Researcher: The target is arylmalonate decarboxylase from Thermoplasmatales: MIRIGLIIPANNAAIEYDLYNMPHYDMSFHFTRMRSTGGCEPRDVKQFKRDLNNAFKMLEWSDIIVYGRTYGTHKNMDSIIEILKNPIIPEIAVKNFLNDNNYRSVFIGTPYIYERAKKESEFFNDYNVTGFFYMNKIYGIDISNTKPDEILSMLDENSDKIKDADAIYIACTALSTSNILNRIRDEFNRPVISENSAILYGIERALDININIPGL

The starting nanobody, numbered sequentially along its chain, is: QVQLQESGGGLVQPGGSLRLSCAASGFTFSTYMMSWVRQAPGEGREWVSAINDIGNITYYADSVKGRFTIARDNVKNTLYLLMDSLKSDDTAVYYCARSPGYGPKLELFKIWGQGTQVTVSS

Backbone model:
């Protein structure tokens, strides 16, 4: 049995479902929640680091640690990596997926408001981002309540930009996609990776195993 | 095929220094965490040091901290271990490994080099 310890947002009501709804072998997922103080980055970095260290201590018996959040990754990535001792980070796992397959262009879907979606697109500036969508959701529970048909509708509205991309990336660990990843891949004839399936991709890379991840 | 090949081992006097190298091929080296692991005669494997993908975060076992320095060159796809102030207890076969995390759960390590012998004796 492989024990995966995950640090997730307090208001994420989707990631447990998504991870267990995808192939997971003899993996067990163990979750610790952290609050955020609003925005994409901590305002009190010292308190963030203390809270992160406390969350790590609760999960340090795990075989693999996952930082299942985007909070703090754009300005505090080095601290997250140092404190959690080289965790899997979904956004980095997405980049590794793109690089491993020589994918140079990507279409990005997000549940976020425009400004946050734009920042997520900018995090991928080393790639040709062919476009992105946003759904104007702010709180994790609202994102977790997103229906699959809303996601599919946004993808359909952007089919021209998706045709220019090597792959589709669907951001946010609070956005449930596990039930539609294969459908998206088949409809658009493009691999699709979500932050939640990127967690499995990161585990696959770290352990040199084959998980048969949907959408890829 | 993923390959790791160590070099730089040898015989050295106590207090001496060696630099080990590990040439990597068959995978995108710059996106993987790497470790050095050693095995003394008649003993199990002992994790020694690790370095993250871009090389800015390093980890050391207490037994080598302050004496060993891990480094990587992502242009040359090469991992290094600079060993200073060597002791007889450092005598071991040293392995390069691609690691899933910083350290001690060696049963999770799947990709290993063949090893290079380091012998510290007067």
């Amino acid at each position: 049995m492989i024990r995966i310890g995950l640090i997730i947002p307090a208001n994420n009501a989707a990631i447990e479902y998504d991870l267990y709804n995808m192939p997971h072998y003899d993996m067990s997922f163990h979750f610790t929640r952290m609050r955020s103080t609003g925005g994409c980055e901590p305002r009190d970095v010292k308190q963030f680091k203390r809270d992160l260290n406390n969350a790590f201590k609760m999960l340090e018996w795990s075989d693999i640690i996952v930082y299942g959040r985007t909070y703090g990754t754009h300005k505090n990535m080095d601290s997250i990596i140092e404190i959690l001792k080289n965790p899997i980070i979904p956004e980095i796992a997405v980049k590794n997926f793109l690089n491993d397959n020589n994918y140079r262009s990507v279409f990005i879907g997000t549940p976020y408001i425009y400004e946050r979606a734009k920042k997520e697109s900018e995090f991928f500036n080393d790639y040709n981002v062919t476009g992105f969508f946003y759904m104007n959701k702010i709180y994790g529970i609202d994102i977790s309540n997103t229906k699959p048909d809303e996601i599919l509708s946004m993808l359909d509205e952007n089919s021209d930009k998706i045709k220019d991309a090597d792959a589709i990336y669907i951001a946010c660990t609070a956005l449930s996609t596990s039930n539609i990843l294969n459908r998206i891949r088949d409809e658009f004839n493009r691999p699709v990776i979500s932050e939640n399936s990127a967690i499995l991709y990161g585990i696959e890379r770290a352990l040199d195993i084959n998980i048969n991840i949907p959408g890829l | 095929q993923v390959q790791l090949q160590e070099s730089g081992g040898g015989l050295v006097q106590p207090g001496g220094s060696l630099r080990l190298s590990c040439a990597a091929s068959g995978f995108t080296f710059s996106t993987y965490m790497m470790s050095w692991v050693r095995q003394a005669p008649g003993e199990g494997r002992e994790w020694v040091s690790a370095i993250n993908d871009i090389g800015n975060i390093t980890y050391y076992a207490d037994s080598v901290k302050g004496r060993f320095t891990i480094a990587r060159d992502n242009v040359k796809n090469t991992l290094y271990l600079l060993m200073d102030s060597l002791k007889s207890d450092d005598t071991a076969v040293y392995y390069c490994a691609r690691s899933p995390g910083y350290g001690p759960k060696l049963e999770l390590f799947k990709i290993w080099g063949q090893g290079t012998q380091v012998t510290v004796s007067s």

Modeller: Every structure and binding outcome here is predicted, and none is measured.

Researcher: What does T28S+Y102K do to the nanobody?

Modeller: T28 in CDR1 only grazes target D100, while Y102 in CDR3 rests against target K85. The variant ranks far lower than the starting design, our template, and has no reliable pose. Lysine beside K85 may bring repulsion, though the two mutations are not separated.

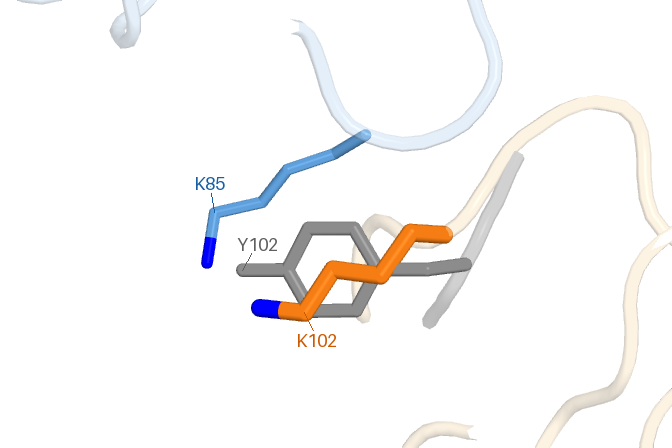
Y102K is shown beside target K85, with the old side chain gray, the new one orange and target residues blue. The close-ups each come from a single predicted structure, whose polar contacts are dashed; the discussion ignores those that don't recur across predictions.

Researcher: And I57R+S99N?

Modeller: I57 in CDR2 lies against target I81 and E82, and S99 in CDR3 has no steady partner. This ranks far lower too, with no dependable placement. Arginine may suit the nonpolar I81 poorly, but S99N could also disturb its loop.

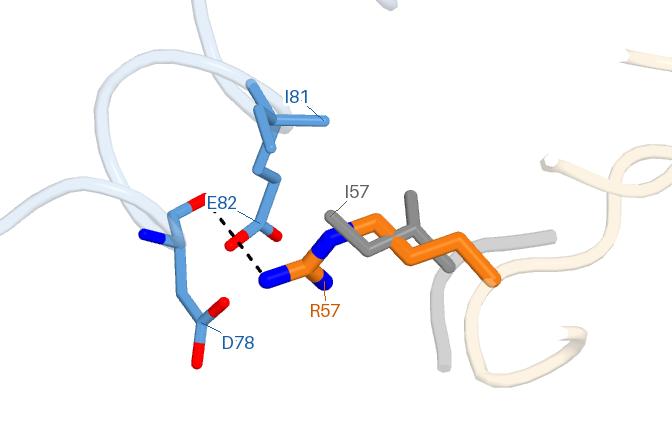
I57R appears with target D78, I81 and E82.

Researcher: What about I57T+L108Y?

Modeller: Besides I57's contact with target I81 and E82, this alters CDR3's L108, which meets target D63 and L207. The ranking is much lower and the pose uncertain. Threonine offers less nonpolar surface and tyrosine needs more room, so either could be responsible.

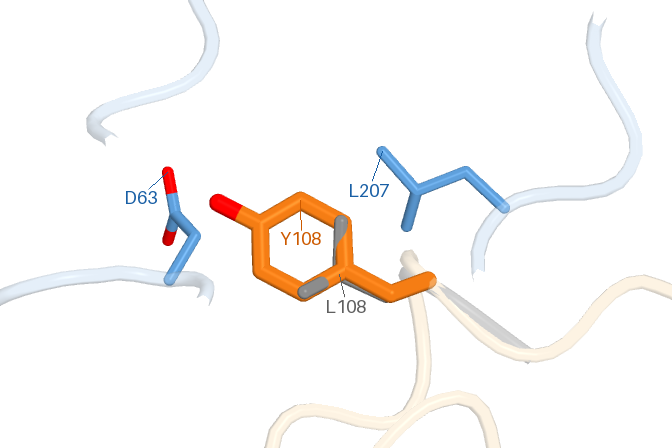
L108Y is laid onto the template's pose beside target D63 and L207.

Researcher: How does K105L fare?

Modeller: K105 in CDR3 forms a salt bridge with target D63 and hydrogen bonds to the backbone of target W61 and S62. With leucine, the design ranks far lower and finds no convincing pose. Leucine has neither a charge nor a side-chain hydrogen-bond donor, which suggests that this polar anchor matters.

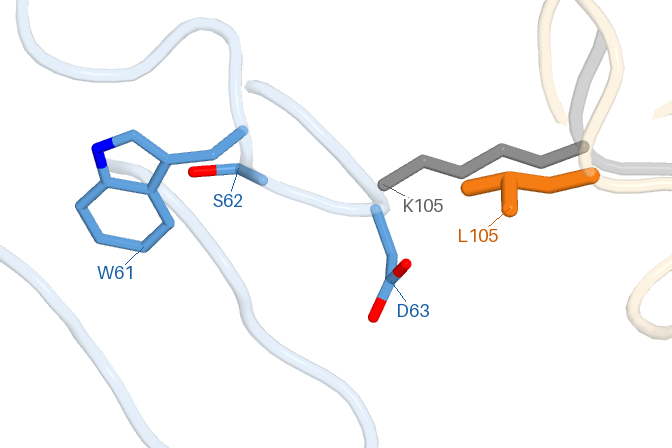
K105L is drawn with target W61, S62 and D63.

Researcher: What happens with M33S+I57S?

Modeller: M33 in CDR1 leans on target N86, and I57 on target I81 and E82. The pair ranks far lower, without a trustworthy pose. Two short, polar serines probably leave too little packing surface, although their shares of the loss are unknown.

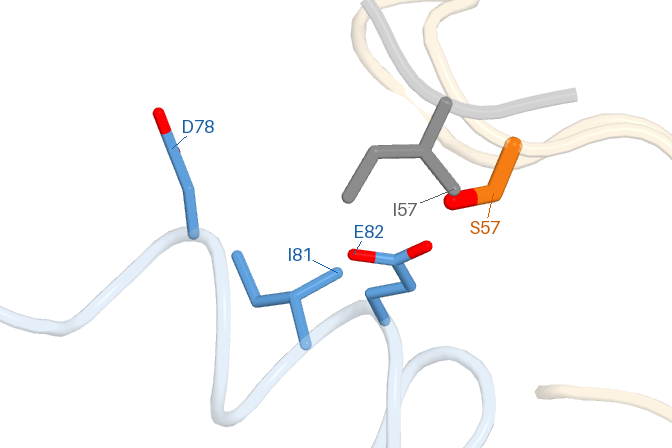
I57S is shown near target D78, I81 and E82.

Researcher: And Y32W+K110H?

Modeller: Y32 in CDR1 lies against target R205 and hydrogen bonds to it, while K110 in CDR3 touches target D208. The variant ranks lower, and its placement is unreliable. Losing the tyrosine hydroxyl might explain that, as might reducing the positive charge near an aspartate.

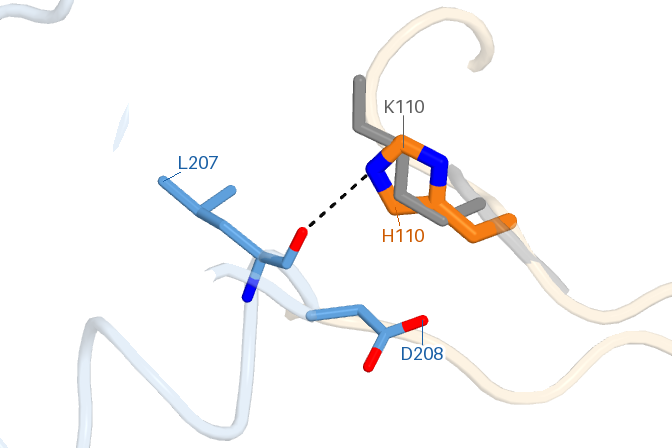
K110H appears beside target L207 and D208.

Researcher: What comes of P100Y+K110A?

Modeller: P100 in CDR3 sits against target A206, and K110 against target D208. The ranking is about level, so the template stays. Y100 reaches target I64, P87 and A206 and hydrogen bonds to the backbone of target I65, while A110 still touches D208. Binder T31 gains a backbone hydrogen bond to target R205, but binder I57 and Y59 lose target E82 and K85, respectively. The gains and losses may cancel.

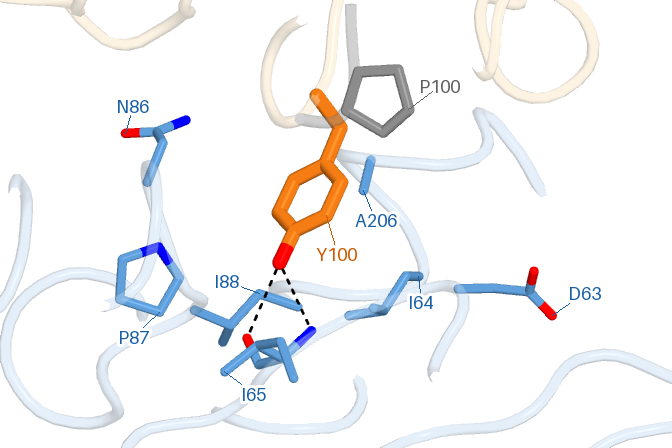
P100Y is shown among target residues including I64, I65, P87 and A206.

Researcher: How about R98D+L108V?

Modeller: R98 in CDR3 makes a salt bridge with target D208, and L108 contacts target D63 and L207. This one ranks far lower, with no clear pose. The charge reversal plausibly repels D208, and the shorter valine may also lose packing.

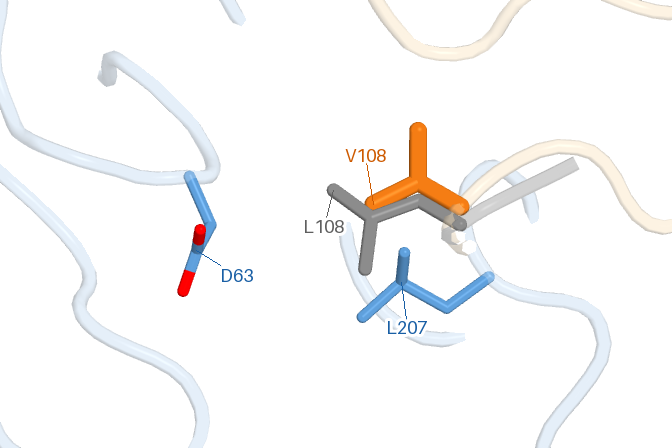
L108V is overlaid on the template's pose with target D63 and L207.

Researcher: And Y59E+L108W?

Modeller: Y59 in CDR2 rests on target K85, and L108 on target D63 and L207. The result ranks much lower and cannot be placed with confidence. Glutamate could in principle pair with lysine, but losing the ring at 59 or crowding position 108 may outweigh that.

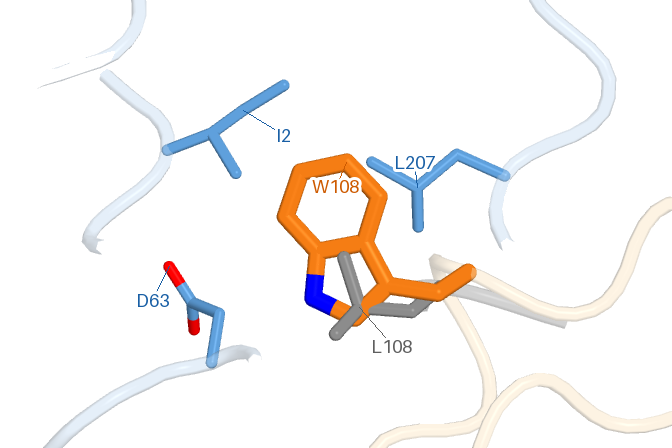
L108W is drawn near target I2, D63 and L207.

Researcher: What does P100A+Y102M give?

Modeller: P100 touches target A206, and Y102 touches target K85. The variant ranks about the same, and neither mutation is kept. A100 retains A206, while M102 settles against target F56, E60 and I65 and makes a backbone-to-backbone hydrogen bond with target D63. That may be offset by binder I57 losing target E82 and binder Y59 losing target K85.

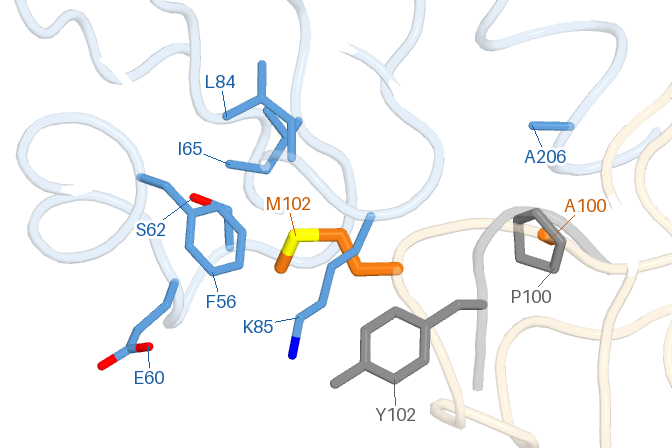
P100A+Y102M is shown with the old binder laid onto the new pose, near target F56, E60, I65, K85 and A206.

Researcher: What about Y59W?

Modeller: Y59 lies against target K85. Tryptophan ranks far higher, and this variant becomes the template. W59 contacts both K85 and target I81, so its larger ring probably covers more nonpolar surface, including the lysine's hydrocarbon stem. As the only mutation, it accounts for the predicted gain.

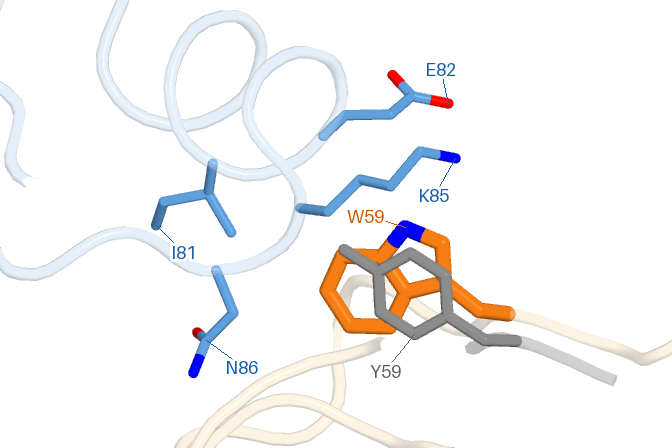
Y59W appears with target I81, E82, K85 and N86.

Researcher: How does G55T+P100G fare on that template?

Modeller: G55 in CDR2 has no consistent contact, and P100 rests on target A206. The pair ranks higher, and both are carried forward. T55 fits against target M77, D78 and I81, whereas G100 only brushes target N86 and A206. Binder T28 gains a hydrogen bond to target D100, and binder T31 and N52 gain packing with target N96 and I81, respectively. Binder N56 loses its hydrogen bond to target D78, and binder Y102 leaves target K85. Threonine may fill a gap while glycine frees CDR3, but neither can be credited alone.

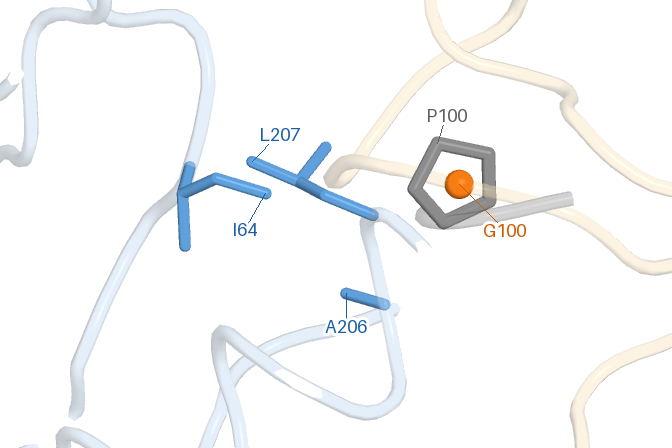
P100G is shown beside target I64, A206 and L207.

Researcher: And Y32N+G101F?

Modeller: Y32 has its packing and hydrogen bond with target R205, and the backbone of G101 in CDR3 bonds to target N86. Together the mutations rank far lower. N32 hardly reaches R205, while F101 meets target I64, A206 and L207. Binder T28 and T31 lose target D100 and N96, and binder N52's hydrogen bond moves from the target K85 backbone to N86. Despite some added packing elsewhere, the weakened CDR1 contacts or a shift forced by phenylalanine may be costly.

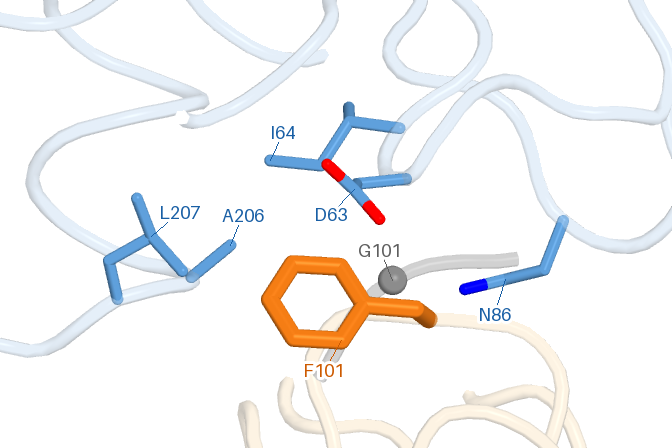
G101F is drawn with target D63, I64, N86, A206 and L207.

Researcher: What happens with G100R?

Modeller: G100 makes only glancing contact with target N86 and A206. Arginine ranks far lower. R100 lies against A206, with a backbone hydrogen bond to N86, and binder I54 and Y102 gain target I81 and K85. Yet CDR1 again loses target D100 and N96, and binder N52 again switches partners. Both variants that replace a CDR3 glycine show this pattern, suggesting that bulk here reseats the whole nanobody.

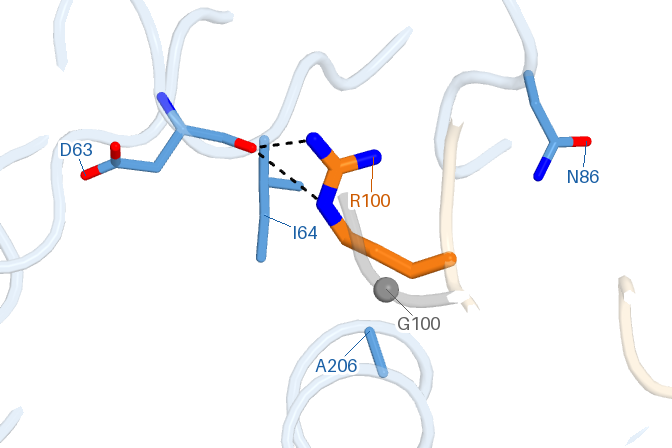
G100R appears near target D63, I64, N86 and A206.

Researcher: What about T28N+I54L?

Modeller: T28 now hydrogen bonds to target D100, and I54 in CDR2 contacts target M77 and I92. This variant ranks higher and takes over as the template. N28 and L54 keep those same partners, while binder K105 loses its bond to the target S62 backbone. The contacts do not explain the gain, though a subtly better fit is possible.

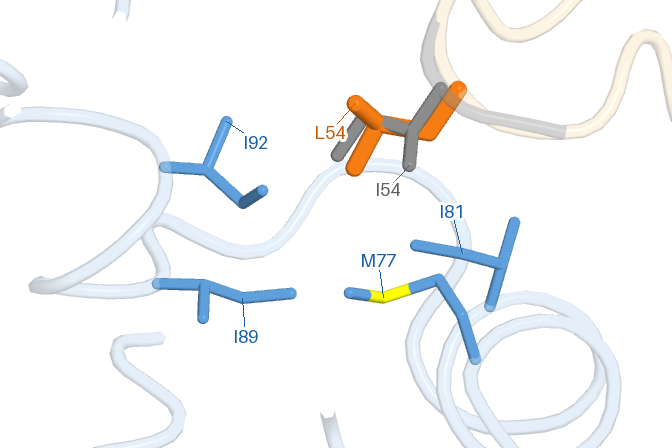
I54L is shown with target M77, I81, I89 and I92.

Researcher: And R98N?

Modeller: R98 holds the salt bridge to target D208. With asparagine, the ranking is far lower. N98 has no stable partner, and hydrogen bonds disappear from binder Y32 and the T31 backbone to target R205, and from binder Y102 to the target S62 backbone. Binder S99 does gain a backbone bond to target N86. The salt bridge seems to help hold neighbouring contacts in place.

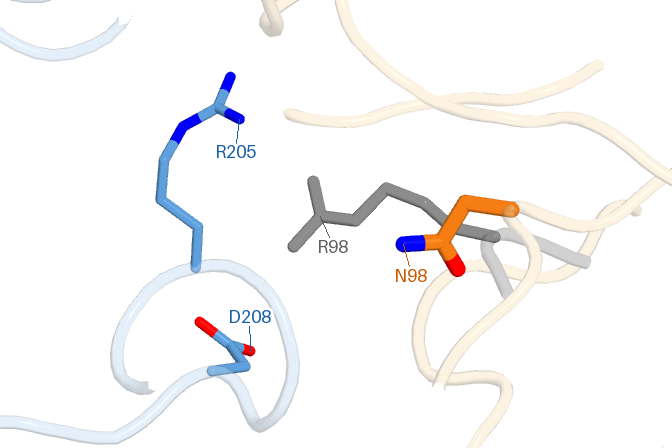
R98N is drawn beside target R205 and D208.

Researcher: What does W59Y+G100P do?

Modeller: In this template W59 rests on target K85, and G100 skims target I64, N86 and A206. Restoring both starting residues ranks far lower. Y59 only grazes target I81, K85 and N86, while P100 sits against A206. Binder G101 loses its backbone bond to N86, binder N52 switches from the K85 backbone to N86, and binder Y102 trades packing with target E60 for K85. The smaller ring probably contributes, given Y59W, and a stiffer loop may too.

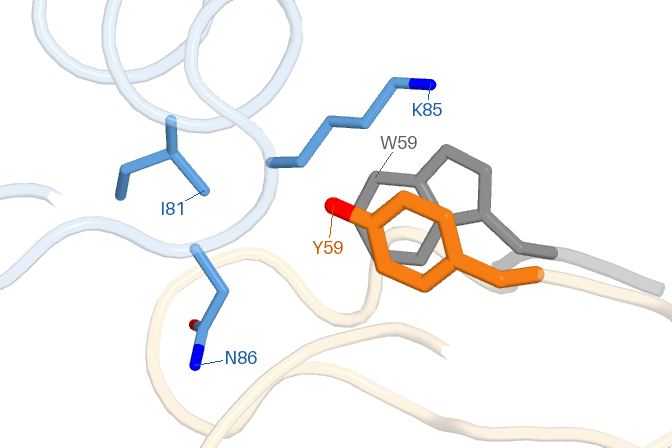
W59Y appears with target I81, K85 and N86.

Researcher: Which design is best overall?

Modeller: The one carrying T28N+I54L+G55T+Y59W+P100G, which ranks far higher than the start and has a confidently predicted interface: QVQLQESGGGLVQPGGSLRLSCAASGFNFSTYMMSWVRQAPGEGREWVSAINDLTNITWYADSVKGRFTIARDNVKNTLYLLMDSLKSDDTAVYYCARSGGYGPKLELFKIWGQGTQVTVSS

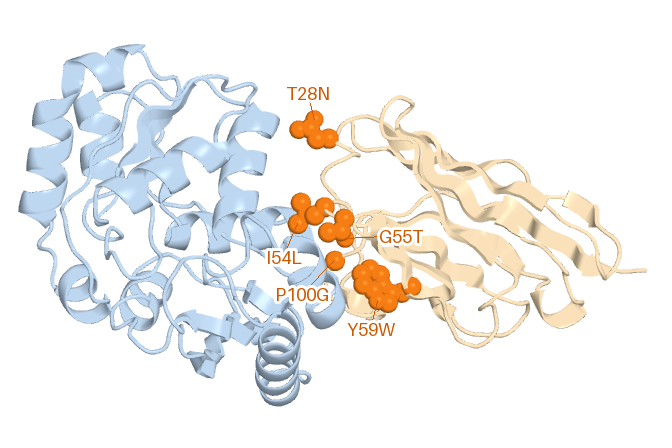
The final complex shows the target in pale blue and the binder in pale orange, with side chains that differ from the start as orange spheres.

Researcher: So what does this target want from a binder?

Modeller: The predictions favor two positive anchors, binder R98 against target D208 and binder K105 against target D63, each supported by a single mutation. They also favor tryptophan at binder 59 over target K85, with binder L54, T55 and I57 supplying compact, largely nonpolar packing around target M77, I81 and I92.

In the best model, CDR1 offers hydrogen-bonding side chains, N28 to target D100 and T31 and Y32 to target R205. CDR3 keeps glycines at 100 and 101, lays the Y102 ring against target F56, I64 and I65, and sets L108 beside target L207.

The predictions argue against removing either anchor's charge or putting arginine in place of binder G100. Less certainly, since these mutations come in pairs, they disfavor polar residues at binder 57, bulk at 101, lysine at 102 and replacing Y32 or L108. Extra local contacts are not enough when the rest of the modelled interface loses its fit.